# Editing a minibinder against a bacterial methyltransferase domain protein

The target is a bacterial methyltransferase type 12 domain-containing protein. Its binding site is a largely hydrophobic stretch of helices and loops, dotted with a few positively charged side chains.

Target sequence: MSTNYYDASEAWKQELDHEGYEHHCYSAEDLRKIKRLGRVWQKILQITQLTSPDRLFELGCGGGIHLSKLALNGFEVHGIDVSNGVVARAQNYLEEVSKFQPIKASVEVANIFDYQSSESYDMCFHVGVIEHFLELSQRQQIWDKLYSLTKPGGWIVSVVPCGKHFMRKMIRDKGIGGYNIPEIDYSCASHRKEFEHIGLTSIHTLSHNYFSFLAAHPSRLISQILYPLLFIGGNILMPHIPLSESVKERCAASLIVIGKKIL

Starting binder, 76 residues: SKDEKEEEKLIQSFMMLIFQFSTGDIKKKELIKEFKKLSKKDKKHMKKLKKNGKPNIGLSILFGFFKLIKFHLVNF

Computed backbone of the complex, before any changes:
């Protein structure tokens, strides 16, 4: 058994204080690209029925890419991150966005374990955060904090890598696709159990991002040819194909888990 | 089920083969050779399912998609 206390908050702060998650909005064309909701958000909003001007909270907001998108779509958003550097970059980015369209967005430096707020939100979410907390007790504390920040009738949304993916070990062994920070392997089933444990209901588990790993070709030209095929296959074909959900999960690079707080 | 496990193996093998080519671990000639071997296994499995009255339309569609990807990779 390891005797080390691993603190993912400290690891992420160390990784990101100097660089990373820097975004910009320099033109109206940039704004239009930022404002366009992607498939993850379209599905989340379809299920939750959240609408403008609902209030949304993001844990580990990074450079504010999700916050800006949601704010441009009429939501009031607030995000926290442990990195001073990342929050500074996010604040600058959100200011750039606001020059083109007024938004209700804010970010602050905070650690979720110490975070105190009297505010309540219609949805609390994270993208790529919870899986880095290797101890269940740490994840439980985070879920409890997000639960307390969520209004009765509101939602908690989690987006994580799929631990069941056929290629997960090989992708990780090759160092493809990310920062070198440890994470647990969630399945739809194991993540659902964590949501059930904190009392969330109406739980949806969705497999997502089926073929992005196949676009790792070093040639930009080949990647440009493959990307439309992989997009169609992953976003149009796989959702409708008559294969079992278990098989589809094994093909997915990420999971979306959505749960409702009891009134 | 045993059939679902066999289908997972085929899908994983196709995905692994395309991935290995995409990362440069294998070359075009090897992709063509190994893809042909996998295609024979897939056809044999599909014939078995059809004879047993249990054709797998989903797997057939997915195999067609893998063939399309391989076609573009080979002919670029």
């Amino acid at each position: 058994m390891s005797t080390n206390y691993y603190d993912a908050s400290e690891a992420w702060k160390q990784e990101l204080d100097h660089e990373g998650y820097e975004h910009h909005c320099y033109s109206a064309e940039d704004l239009r690209k930022i404002k366009r909701l992607g498939r993850v958000w379209q599905k989340i909003l379809q299920i939750t029925q959240l609408t403008s001007p609902d209030r949304l909270f993001e844990l580990g907001c990074g450079g504010g890419i999700h916050l800006s998108k949601l704010a441009l779509n009429g939501f009031e958003v607030h995000g926290i991150d442990v990195s001073n550097g990342v929050v500074a970059r996010a604040q600058n980015y959100l200011e750039e966005v606001s020059k083109f369209q007024p938004i209700k967005a804010s970010v602050e430096v905070a650690n979720i374990f110490d975070y105190q707020s009297s505010e309540s939100y219609d949805m609390c979410f994270h993208v790529g955060v919870i899986e880095h907390f290797l101890e269940l007790s740490q994840r439980q504390q985070i879920w409890d904090k997000l639960y307390s920040l969520t209004k009765p009738g509101g939602w908690i949304v989690s987006v994580v890598p799929c631990g069941k993916h056929f290629m997960r070990k090989m992708i990780r062994d090759k160092g493809i696709g990310g920062y070198n920070i440890p994470e647990i392997d969630y399945s739809c089933a194991s993540h659902r159990k964590e949501f059930e444990h904190i009392g969330l209901t109406s739980i949806h588990t969705l497999s997502h991002n089926y073929f992005s790993f196949l676009a790792a070709h070093p040639s930009r030209l080949i990647s440009q040819i493959l990307y439309p095929l992989l997009f169609i296959g992953g976003n149009i074909l796989m959702p409708h194909i008559p294969l079992s959900e278990s098989v589809k999960e094994r093909c997915a690079a990420s999971l979306i888990v959505i749960g409702k707080k009891i009134l | 089920s045993k059939d679902e496990k066999e289908e997972e193996k085929l899908i994983q093998s196709f995905m692994m083969l395309i991935f290995q080519f995409s990362t440069g671990d294998i070359k075009k000639k090897e992709l063509i050779k190994e893809f042909k071997k996998l295609s024979k296994k897939d056809k044999k499995h599909m014939k078995k399912l059809k004879k047993n009255g249990k054709p797998n339309i989903g797997l057939s569609i997915l195999f067609g998609f893998f063939k399309l990807i391989k076609f573009h990779l080979v002919n670029f």

All structures and binding outcomes here are computed, not measured.

The binder's first helix lies along target residues F166, M167, F213 and L214, while its third helix covers a patch running from target L226 to P242. Throughout, residues numbered above 76 belong to the target and the rest to the binder. Each step edits the incumbent, the best design so far, and is compared with it.

## Step 1: Q12W+F19Q

Here Q12W+F19Q lowers predicted binding. Both edits sit in the first helix, where W12 keeps glutamine's contact with target F166. F19 nestles among target M167, M170, I171, K174, I176 and F213, whereas Q19 reaches only M167 and L214. The salt bridge from binder D25 to target K174 also disappears. Losing that well-surrounded ring is the likely cause, though neither edit is tested alone.

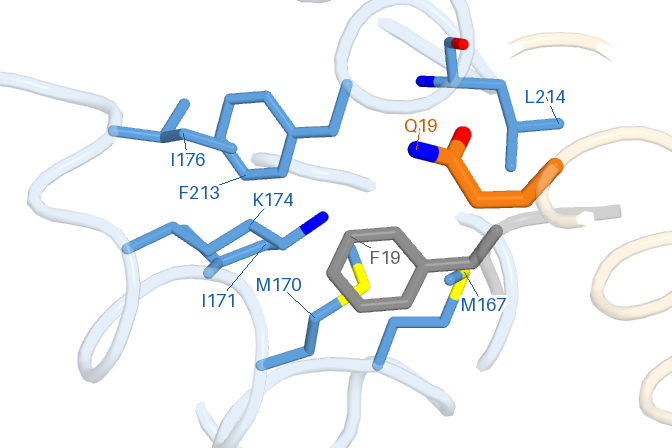
F19Q beside target M167, M170 and F213, with the old side chain gray, the new one orange and target residues blue. These views use one predicted model apiece and draw its polar contacts as dashes; the text counts only contacts that most of the models share.

## Step 2: E8K

The effect of E8K on predicted binding is strongly negative. In the first helix, E8 rests against target F166 and forms a salt bridge with R250. The lysine variant cannot be placed reliably on the target, plausibly because an attraction to R250 has become a repulsion.

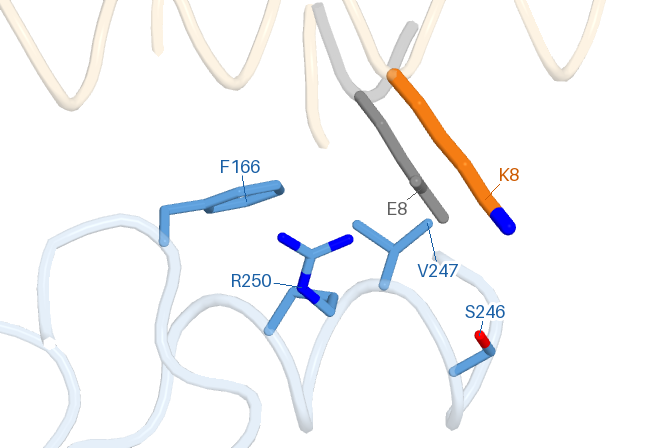
E8K overlaid on the incumbent's pose, near target F166 and R250.

## Step 3: E8D+I11V+S22N

In the E8D+I11V+S22N variant, the modelled interaction is weakened. D8 keeps the salt bridge to target R250, but both it and V11 lose contact with F166. Further along the first helix, N22 retains serine's hydrogen bond to the target's L214 backbone and also touches H217. The shorter side chains at 8 and 11 may leave F166 poorly covered.

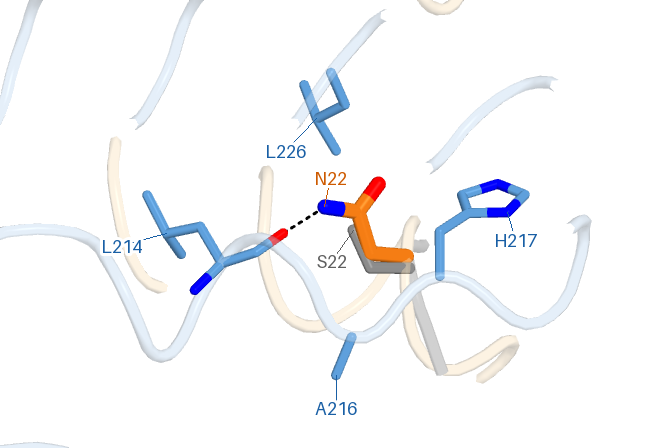
S22N beside target L214, A216 and H217.

## Step 4: M15Q+S22I+G58L

Basically, M15Q+S22I+G58L pushes predicted binding sharply downward, leaving no trustworthy bound arrangement. M15 normally sits against target F166, F213 and C251, greasy surroundings for a polar glutamine. I22 gives up serine's hydroxyl, and L58 adds bulk where the third helix skims target I241, P242 and L243. Any of these could contribute.

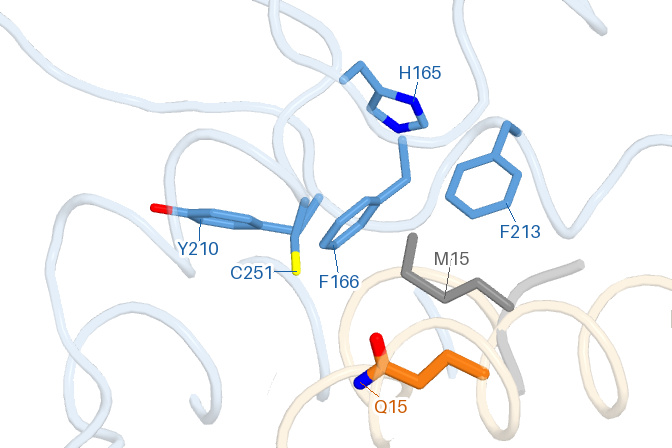
M15Q overlaid on the incumbent's pose, near target F166, F213 and C251.

## Step 5: E4F+E8L+Q12M

Here E4F+E8L+Q12M greatly lowers expected binding. Three polar residues on the first helix turn hydrophobic, and the binder's placement becomes uncertain. The new side chains cannot reproduce E4's hydrogen bond to target S244 or E8's salt bridge to R250. Alongside step 2, this suggests that the acid at position 8 matters.

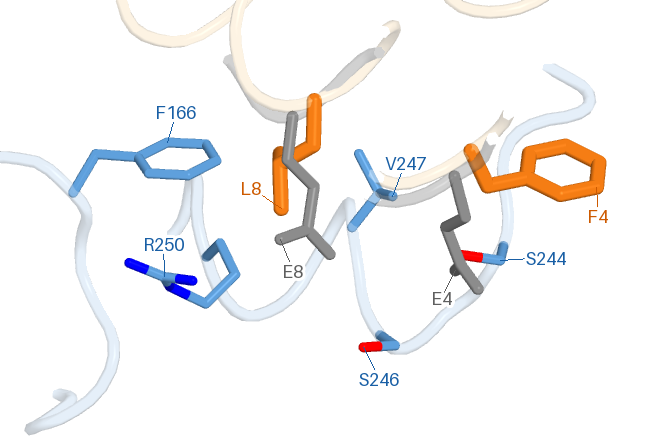
E8L and E4F overlaid on the incumbent's pose, near target F166, S244 and R250.

## Step 6: M15Q+S22V+G58K

The computed effect of M15Q+S22V+G58K on binding is strongly negative. Valine replaces the hydrogen-bonding S22, lysine puts a charge near target I241 and L243, and no dependable complex emerges. As in step 4, position 15 turns polar and G58 gains a large side chain, so both remain suspects.

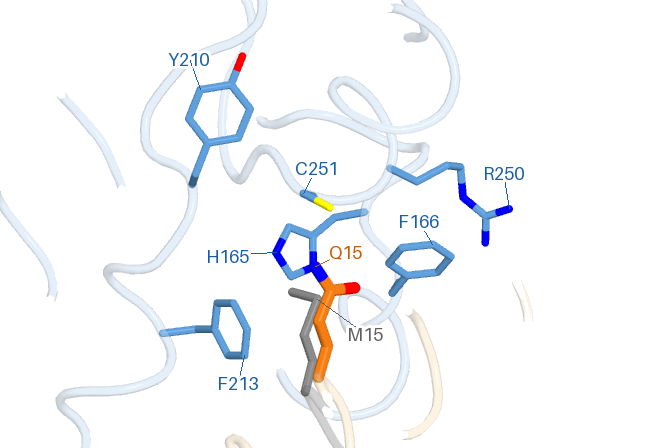
M15Q overlaid on the incumbent's pose, near target F166, F213, R250 and C251.

## Step 7: S22V

In the S22V variant, the predicted interaction is strengthened. Valine trades the hydrogen bond to the target's L214 backbone for packing against H217, and binder L68 picks up target L229. A compact nonpolar side chain appears to suit this spot, which also points to the other edits as the trouble in step 6. This variant becomes the incumbent.

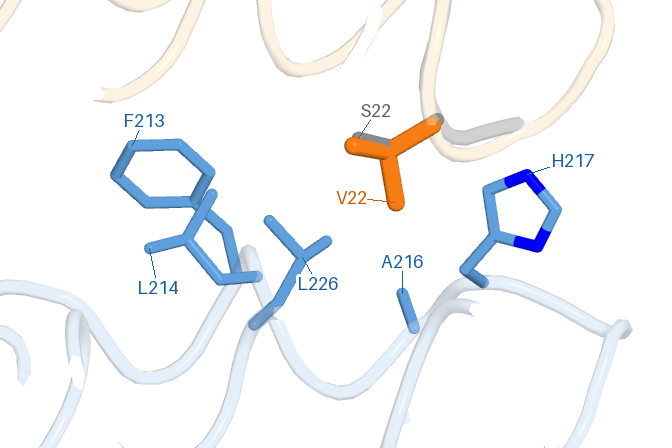
S22V beside target L214, H217 and L226.

## Step 8: Q12Y+M16K+L38I

Q12Y+M16K+L38I pushes modelled binding upward. Where Q12 touches only target F166, Y12 spans F166 and M167. K16 lets go of M167 but stays against M170, presumably through the hydrocarbon part of its side chain. Position 38, in the second helix, has no lasting target contact before or after. Tyrosine's broader packing is a plausible contributor, and all three edits carry forward together.

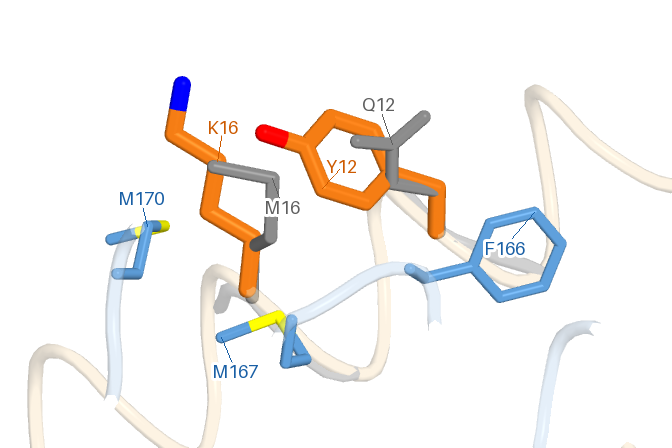
Q12Y and M16K beside target F166, M167 and M170.

## Step 9: Y12F+I18L+F21H

Here Y12F+I18L+F21H sharply lowers predicted binding. F12 keeps target F166 but swaps M167 for R250 and C251. Around it, binder E8 and I11 lose F166, and M15 loses M167; new contacts elsewhere evidently do not compensate. The other edits look quieter: L18 still meets target L214, and H21 only grazes H217.

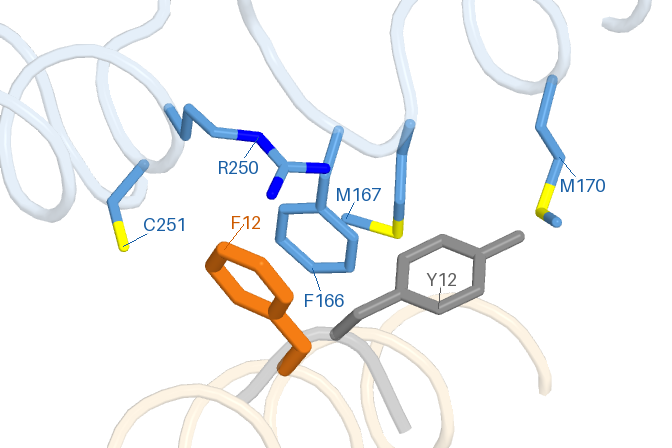
Y12F among target F166, M167, R250 and C251.

## Step 10: Y12F

The effect of Y12F alone on computed binding is strongly negative. The ring again shifts from target M167 toward R250 and C251, while binder I11 loses F166 and M15 loses M167. Only a hydroxyl has been removed. It has no identified hydrogen-bond partner on the target, so it may act by favoring a ring position that lets its neighbors pack.

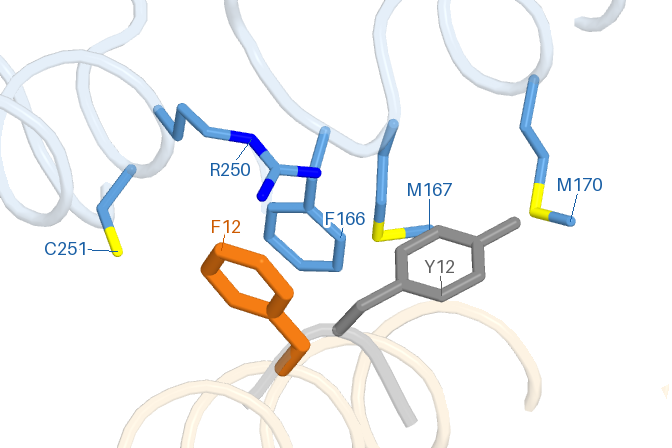
Y12F with target F166, M167, M170, R250 and C251.

## Step 11: V22Y+N56V+I61F

In the V22Y+N56V+I61F variant, the predicted interaction is greatly weakened. Y22 extends valine's H217 contact to target L214 and A216, and hydrogen-bonds to the backbone of A216 and H217. The loop residue at 56 stops brushing target P242 and L243. In the third helix, F61 keeps target L237 and I241, but neighboring F65 loses L237. Crowding is possible, though the contacts do not readily explain so large a drop.

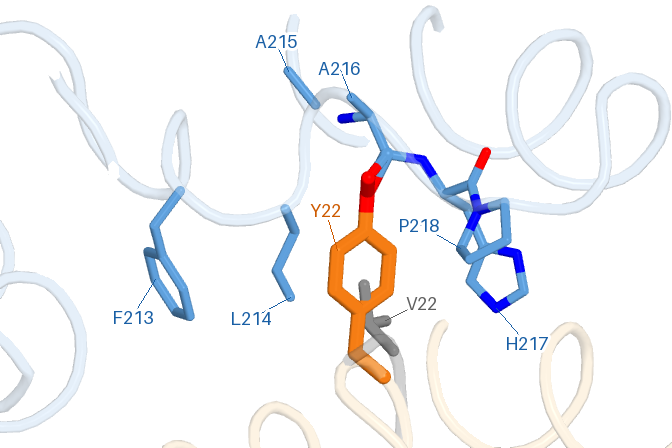
V22Y beside target L214, A216 and H217.

## Step 12: K16M+D25E

Basically, K16M+D25E pushes expected binding downward. M16 regains target M167 just as binder M15 loses it, hinting that the two methionines compete. In the loop after the first helix, the longer E25 preserves the salt bridge to target K174. These small shifts leave it unclear which edit is responsible.

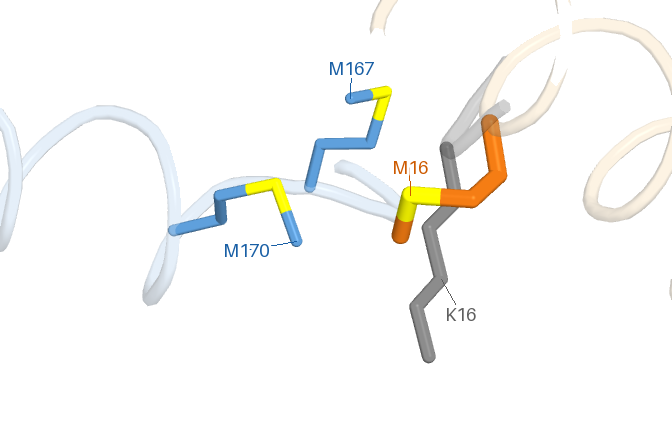
K16M beside target M167 and M170.

## Step 13: I32V

Here I32V keeps predicted binding about steady. This second-helix position makes no persistent target contact with either side chain, which probably explains why trimming a methyl group matters little. The incumbent keeps I32.

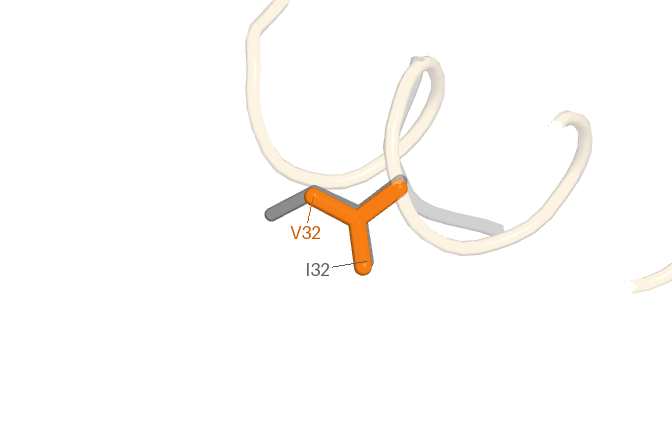
I32V, with no target residue close enough to draw.

## Step 14: Y12F+H72V

The effect of Y12F+H72V on modelled binding is negative. F12 again leaves target M167 for R250 and C251, and binder E8 and I11 come off F166. In the third helix, V72 touches target I225 where histidine touches L229. The drop is milder than with Y12F alone, so H72V may offset some of it.

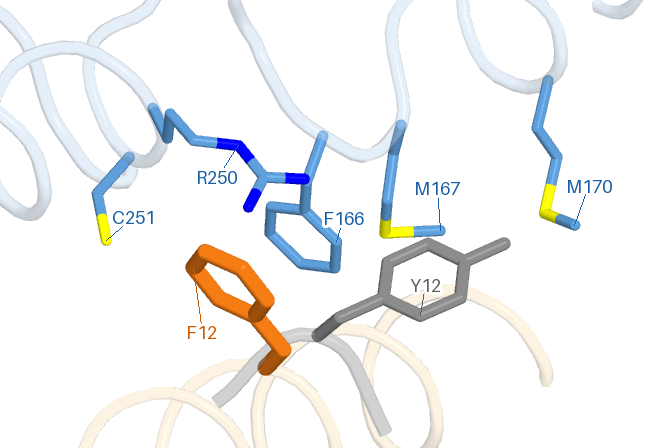
Y12F near target F166, M167, R250 and C251.

## Step 15: E4Q+I18L

In the E4Q+I18L variant, the predicted interaction is strengthened. Q4 gives up the hydrogen bond to target S244 and only brushes S246 and V247. L18 stays against target L214, now joined by binder V22. A snugger fit around L214 could explain the gain, but the edits are not separated. Both carry forward.

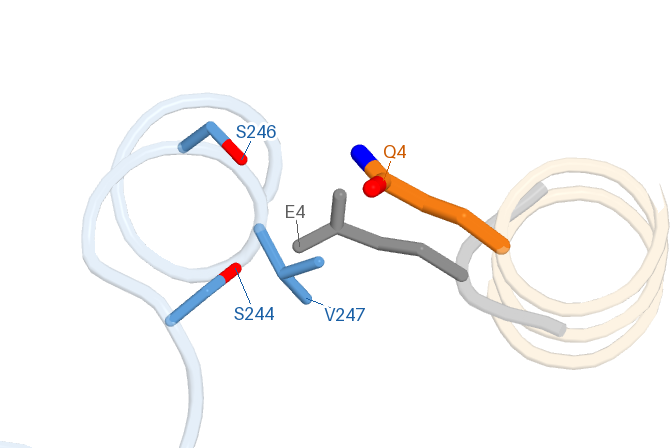
E4Q near target S244, S246 and V247.

## The result: E4Q+Q12Y+M16K+I18L+S22V+L38I

The best design overall combines steps 7, 8 and 15, and is predicted to bind far better than the start.

Final sequence: SKDQKEEEKLIYSFMKLLFQFVTGDIKKKELIKEFKKISKKDKKHMKKLKKNGKPNIGLSILFGFFKLIKFHLVNF

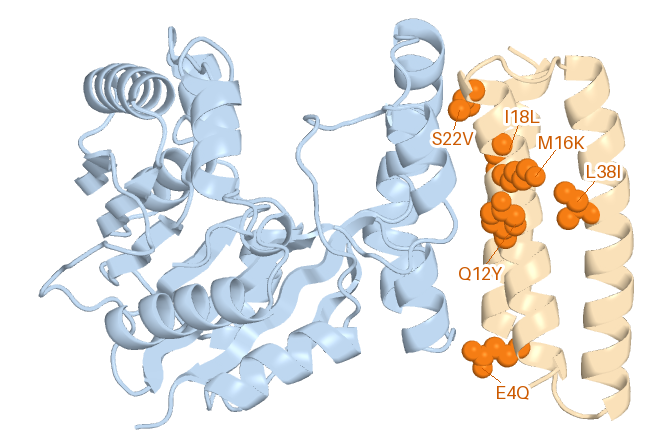
The whole final complex, with the target pale blue, the binder pale orange and side chains that differ from the start as orange spheres.

## What this target wants from a binder

The predictions favor a hydrophobic face on the first helix, bracketed by acids: E8 pairs with target R250, and D25 with K174. Between them, I11, Y12, M15 and F19 cover the target's F166 and M167 region, with tyrosine clearly preferred over phenylalanine at 12. Near target L214, they favor aliphatic side chains, with leucine at 18 and compact valine at 22. The third helix adds nonpolar packing through I61, F65 and L73, though its preferences are less explored.

The clearest things to avoid are a positive charge at 8 and losing the hydroxyl at 12. Combined edits also argue, less firmly, against polar residues at 15 and 19, shorter side chains at 8 and 11, and bulky replacements at 22, 58 and 61.